The target is a DUF3022 domain-containing protein from Paraburkholderia: MNTFDFDQRIEEIQLAVADIFESPKRPAVSLIDEGETVIIQLSWVVESHRDTSLDARCAVTLRFARAQLERYARLDTARRRMIQQRIRERVRERFAARETPPAIQGDCSVEIVMDDSEFETPEGFL

The starting design is a 64-residue minibinder: GGEFVVRVTFIDSKGRRVVVTFFLDADVEEDREFYARLMELSFMPDAEEAIRLILEITDRYLRQ

Computed backbone of the complex, before any changes:
């Protein structure tokens, strides 16, 4: 698979994650290529209504093995969408337990190391 | 609409390739101003300082 196709597949994941959180501006989305590991980082600000010093910067850092993304990139559209939804749900679950109070106290950041099982999909037609 | 995507690519201090993606709207004055600032910084001769400033204005852009 060529580099252009791989980058497009990664962008699908970036877009899927970028709109999980309601914020006045769409989050900035970073890709950090470490070779065997690829990092996707989403960052945004949670506004404080009282004091800008109480505004918190939140970040989600998703760590993928390159092989996981290569497997993802070779799947058909339906299976790629299944994985995108799994990633979205994993992110939501990690933030559900960290609602408002920790974010108000400063930076809120979550690191998620993606498990190989999240990239397994049914065989056959969907 | 006026929505467009901007990608800024650089090599960080650890030698990693970093791509930052922004989702901007050309119909919004603030987004046009932010894009203009990104372009100005891309012409700076000191790449490390440019990266630092890009990250700084990104933080301010997201905080408003």
């Amino acid at each position: 698979m060529n580099t252009f196709d791989f980058d497009q597949r990664i962008e699908e994941i970036q877009l899927a994650v970028a709109d999980i959180f309601e914020s006045p501006k769409r989050p900035a989305v970073s890709l950090i290529d470490e070779g065997e590991t690829v990092i996707i980082q989403l960052s945004w600000v949670v506004e404080s209504h009282r004091d800008t010093s109480l505004d918190a910067r939140c970040a989600v850092t998703l760590r993928f093995a390159r092989a996981q993304l290569e497997r993802y990139a070779r799947l058909d559209t339906a299976r790629r969408r299944m994985i995108q939804q799994r990633i979205r749900e994993r992110v939501r679950e990690r933030f559900a337990a960290r609602e408002t109070p920790p974010a108000i106290q400063g930076d809120c950041s979550v690191e998620i190391v993606m498990d190989d099982s999240e990239f397994e999909t049914p065989e056959g037609f969907l | 609409g006026g929505e467009f995507v901007v990608r800024v690519t650089f090599i960080d201090s650890k030698g990693r390739r970093v791509v930052v993606t922004f989702f901007l709207d050309a119909d919004v004055e603030e987004d046009r101003e932010f894009y203009a600032r990104l372009m100005e910084l891309s012409f700076m001769p000191d790449a490390e300082e440019a990266i630092r400033l890009i990250l700084e204005i990104t933080d301010r852009y997201l905080r408003q």

The site centres on a target strand running from Ala28 to Asp33. The binder's second strand pairs with it, with binder Arg17, Val19 and Thr21 making backbone hydrogen bonds to target Asp33, Leu31 and Val29, respectively. Binder Arg7 and Phe23 reach a neighbouring target helix at Glu11 and Leu15, while the binder's helices meet target Lys25, Ala28, Val45 and Arg57. All structures and changes in binding here come from computation, not measurement.

The first step, V18Y, replaces a valine in the binder's pairing strand that rests against target Ile32. With tyrosine present, the binder's hold is predicted to loosen sharply. No reliable bound arrangement emerges, so crowding by the larger ring is only a guess. The starting sequence remains the working design.

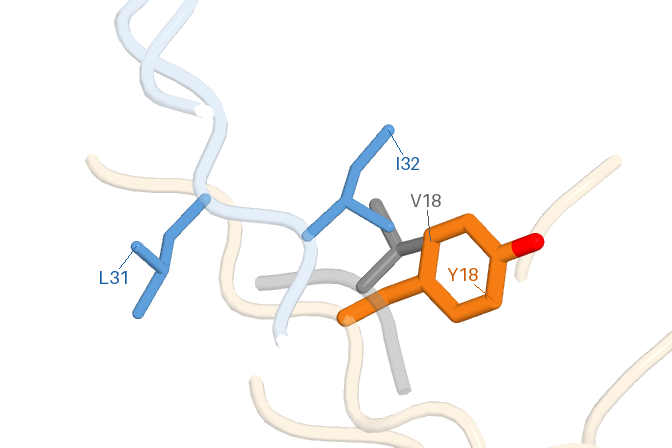
V18Y near target Leu31 and Ile32, with the old side chain in gray, the new one in orange and target residues in blue. Here and below, any dashes link polar atoms that lie close in one sampled model; only those that persist from model to model count as bonds in the text.

On the same strand, V20F replaces a valine that only grazes target Ala28, Val29 and Ser30. The model says this greatly strengthens the interface. Binder Phe20 lies against target Ser30, probably filling space across the paired strands that valine is too short to reach. The edit joins the working design.

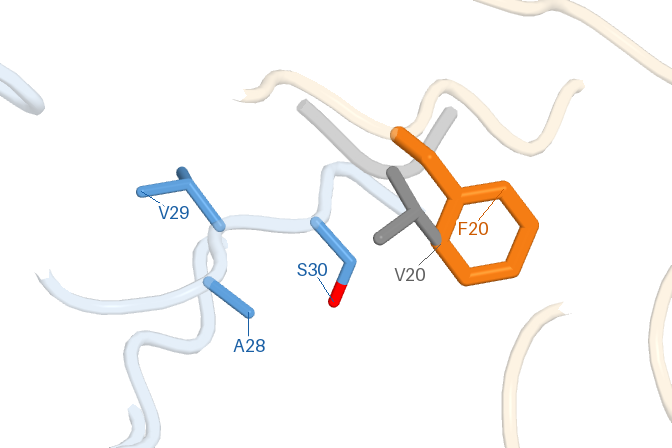
V20F beside target Ala28, Val29 and Ser30.

R17H changes a binder arginine that, besides its backbone bond, forms salt bridges with target Asp7 and Asp33. According to the prediction, this variant binds far worse than the working design. The backbone bond survives and binder Phe23 gains contact with target Ala18, but both salt bridges disappear. Histidine, shorter and mostly uncharged, seems a poor partner for the two carboxylates, and arginine stays.

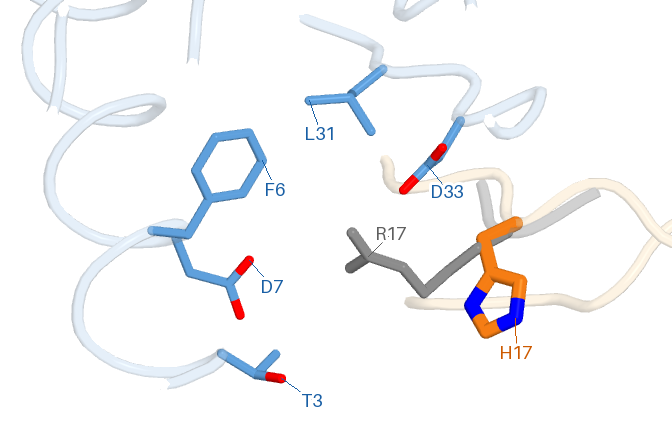
R17H with target Phe6, Asp7, Leu31 and Asp33.

F23Y adds a hydroxyl to the binder ring that lies against target Leu15 and Arg26. With this edit in place, the hold is expected to tighten. Binder Tyr23 keeps the same partners, so the contacts do not explain the gain, though a hydroxyl may suit the partly polar surroundings. The edit is carried forward.

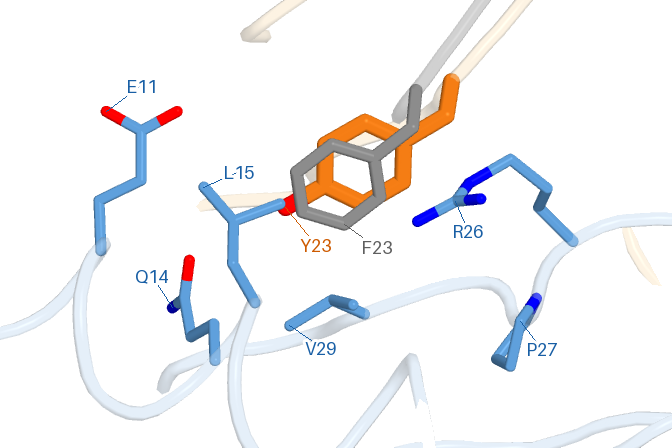
F23Y among target Glu11, Gln14, Leu15 and Arg26.

R17P returns to the binder arginine that bridges target Asp7 and Asp33. The modelled interface becomes much weaker, and the edit is dropped. The binder adopts a different placement, with no lasting contact from Pro17. Proline lacks both the charge and the backbone amide hydrogen, so it probably disrupts strand pairing as well as the salt bridges.

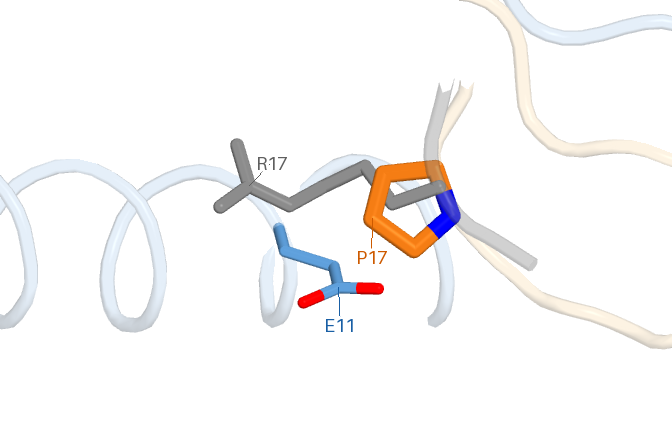
R17P near target Glu11, with the old binder laid onto the new pose.

In the binder's second helix, L62T replaces a leucine that sits against target Ala28. The variant is predicted to bind far worse than the working design and is set aside. Its placement is too uncertain to assign contacts. Threonine offers less nonpolar surface and suits helices less well, and either could contribute.

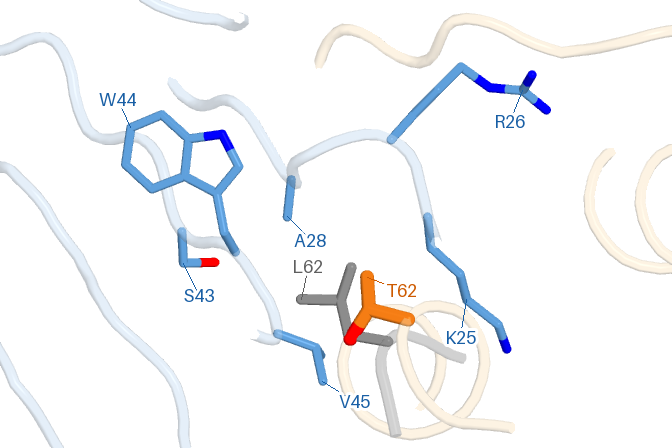
L62T with target Ala28, Ser43 and Val45.

L62F puts an aromatic ring in place of that same leucine beside target Ala28. With phenylalanine there, the computed hold loosens greatly. The ring touches target Lys25, Arg26, Pro27 and Ala28, but a wider spread of contacts need not mean a better fit. Its shape may suit this spot less well than leucine's, and leucine is retained.

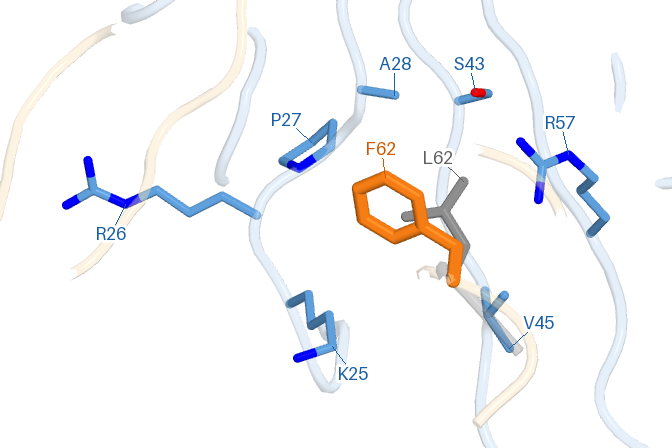
L62F with target Lys25, Arg26, Pro27 and Ala28.

F20S exchanges the binder ring lying on target Ser30 for a small polar side chain. The model reports a much weaker interface. Binder Ser20 hydrogen bonds to target Ser30, and binder Val18 and Gln64 gain packing against target Ile32 and Lys25. These apparently cannot replace the surface the ring covers, so phenylalanine stays.

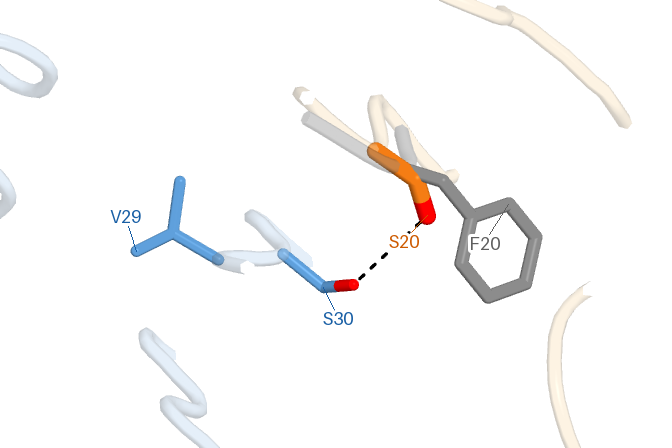
F20S beside target Val29 and Ser30.

V28S alters a binder loop residue that has no persistent contact with the target. Predicted binding is about the same as for the working design. Serine makes no lasting contact either, which probably explains the indifference. The edit is not adopted.

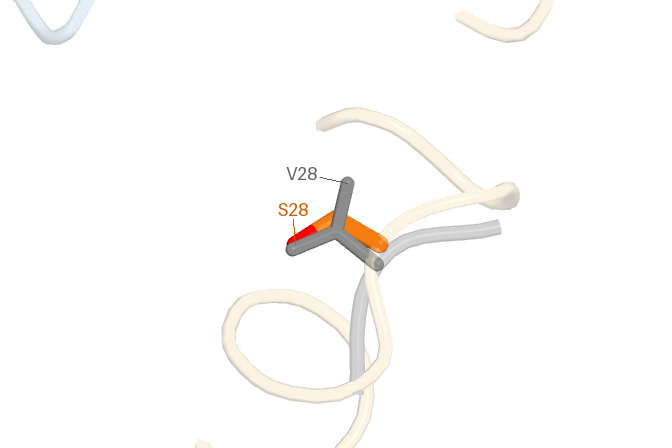
V28S in the binder, with no target residue close enough to be drawn.

V19T changes a binder valine that meets target Leu31 through both backbone bonding and side-chain packing. With threonine present, the hold is expected to loosen. The backbone bond persists, but the packing on Leu31 is lost, even as binder Val18 gains contact with target Ile32. Threonine is close to valine in shape, so the likely cost is a hydroxyl where a methyl met a nonpolar neighbour. Valine is kept.

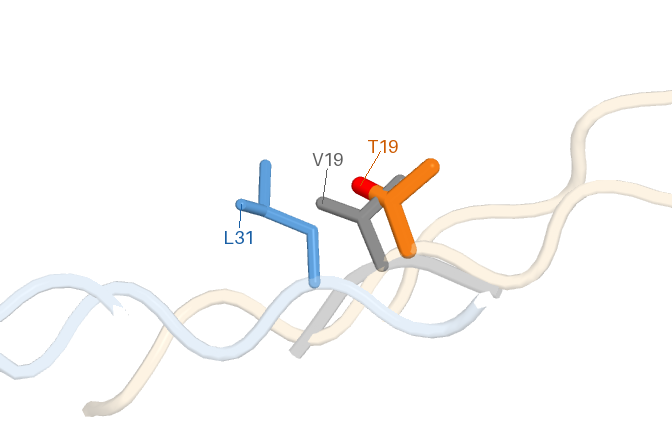
V19T beside target Leu31.

F20Q substitutes a long polar side chain for the binder ring on target Ser30. The model says this weakens the interface, and the edit is discarded. Binder Gln20 only brushes target Val29 and Ser30. Some contacts form elsewhere, but the salt bridges from binder Glu30 and Asp59 to target Lys25 and Arg57 break. As with valine and serine, the absence of a broad packing face is a plausible cause.

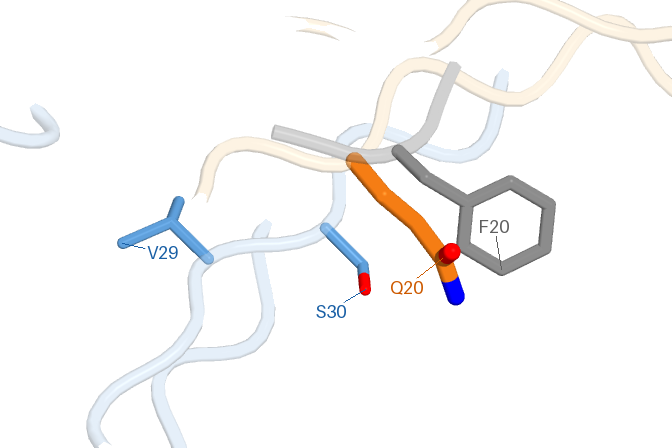
F20Q beside target Val29 and Ser30.

F22N replaces another ring on the binder's pairing strand, this one resting on target Ala28. According to the prediction, the variant binds better than the working design. Binder Asn22 scarcely reaches Ala28, so the contacts leave the gain unexplained, though the ring appears dispensable. The edit is carried forward.

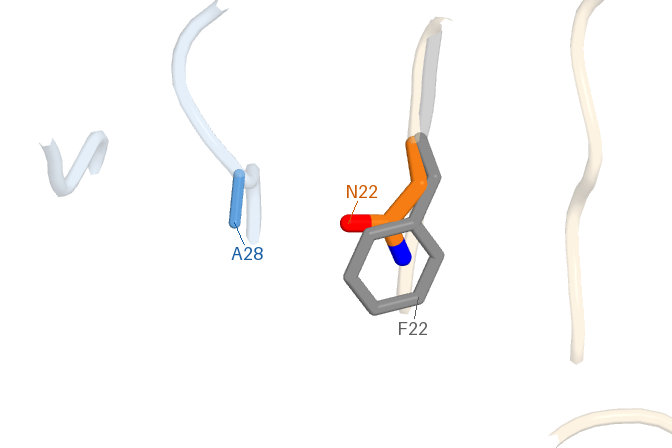
F22N beside target Ala28.

Y61D changes a tyrosine in the binder's second helix that lies against target Lys25 and makes a backbone hydrogen bond to it. With aspartate present, the predicted hold is far looser. The binder shifts, its Asp61 finds no stable partner, and its Glu30, Leu62 and Gln64 lose contacts with target Lys25 or Ala28. The ring may brace this whole corner in a way that a short acid cannot, and tyrosine stays.

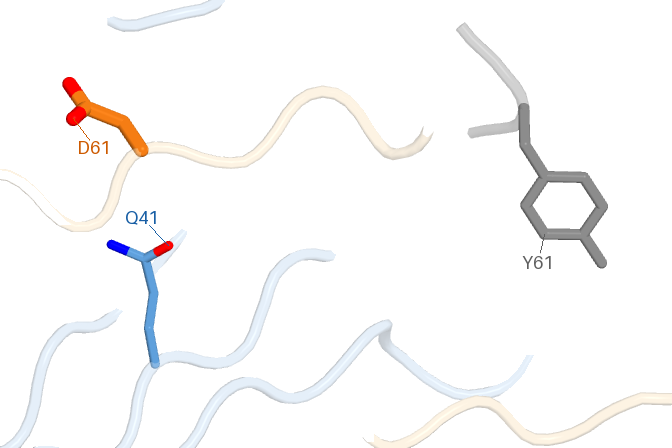
Y61D near target Gln41, with the old binder laid onto the new pose.

In the binder's first helix, E30D shortens the glutamate that forms a salt bridge with target Lys25. The model leaves the strength of the interface about unchanged. Binder Asp30 hardly reaches the lysine, and binder Tyr61 loses its hydrogen bond to it, suggesting that neither interaction contributes much. The working design keeps glutamate.

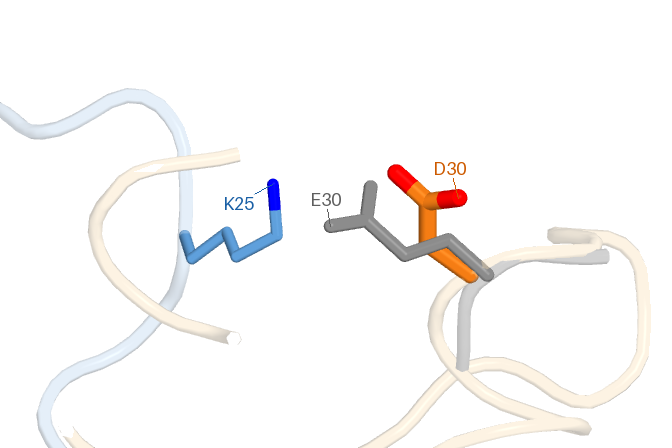
E30D beside target Lys25.

R16Y replaces an arginine on the binder's pairing strand that lies along target Ile32 and Glu34 and forms a salt bridge with the latter. The variant is predicted to bind about as well as the working design. Tyrosine preserves both packing contacts without the charge, so covering this surface may matter more than the salt bridge. The edit is not taken up.

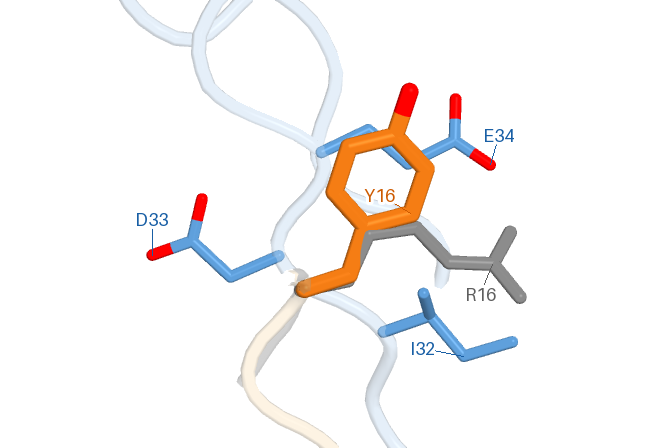
R16Y with target Ile32, Asp33 and Glu34.

Y61I puts a branched nonpolar residue in place of the binder tyrosine on target Lys25. With isoleucine there, the hold is expected to loosen greatly. The binder shifts so that Ile61 meets target Gln41 and Ser43, while binder Phe20, Tyr23 and Glu30 lose contacts with target Ser30, Leu15 and Lys25. Taken with the aspartate variant, this suggests that tyrosine's shape helps seat the binder, and it is retained.

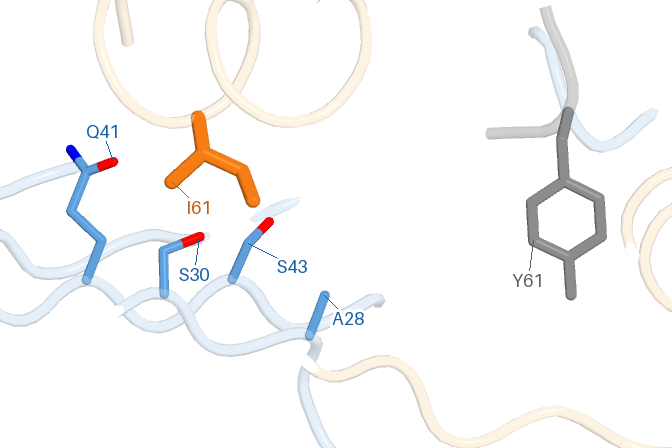
Y61I with target Ala28, Ser30, Gln41 and Ser43, with the old binder laid onto the new pose.

L62W enlarges the binder leucine that now touches target Ala28 and Ser43. The model says the interface is much weaker, and the edit is dropped. Tryptophan spreads over target Lys25 through Ala28 and reaches Val45, while binder Tyr61 and Gln64 lose their contacts with Lys25. The large ring probably gains its contacts at its neighbours' expense.

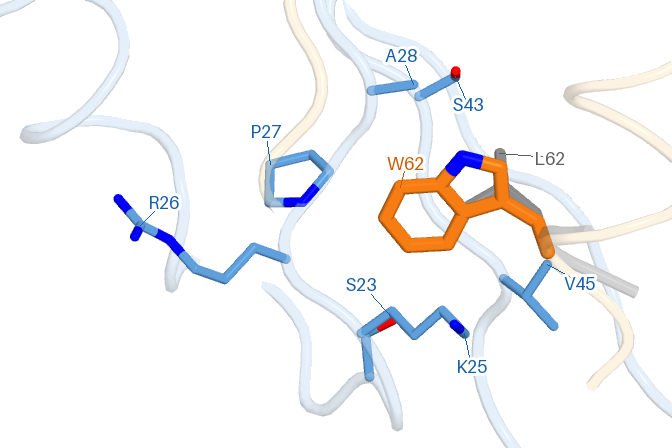
L62W with target Lys25, Arg26, Pro27, Ala28, Ser43 and Val45.

The best design of the series carries V20F, F22N and F23Y, and is predicted to bind far better than the start, with a confidently modelled interface: GGEFVVRVTFIDSKGRRVVFTNYLDADVEEDREFYARLMELSFMPDAEEAIRLILEITDRYLRQ

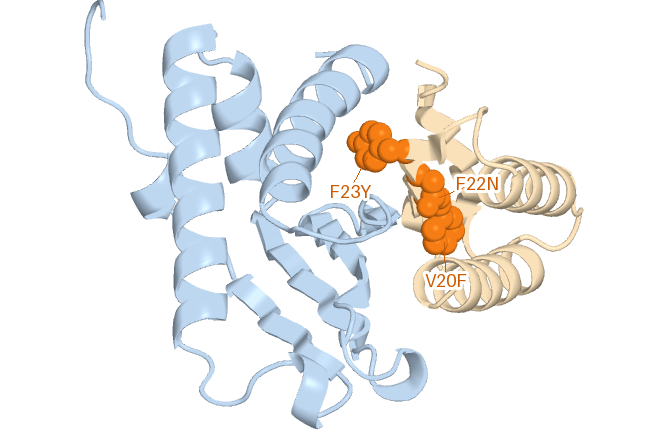
The whole final complex, with the target in pale blue, the binder in pale orange and the side chains changed by V20F, F22N and F23Y as orange spheres.

Against this target, the predictions favor a binder strand paired with target Val29 through Asp33. Along that binder strand they favor arginine at 17 for target Asp7 and Asp33, nonpolar valine at 19 for target Leu31, phenylalanine at 20 over target Ser30, and tyrosine at 23 against target Leu15 and Arg26. Rings do not help everywhere: valine is preferred to tyrosine at 18, and asparagine to phenylalanine at 22. In the binder's second helix, they favor Tyr61 against target Lys25 and the medium-sized, aliphatic Leu62 against target Ala28 and Ser43.

Binder positions 16, 28 and 30 each tolerate the one substitution tried. The predictions argue against removing the charge or introducing proline at 17, placing polar side chains at 19 or 20, giving up the ring at 61, and making 62 either small and polar or aromatic.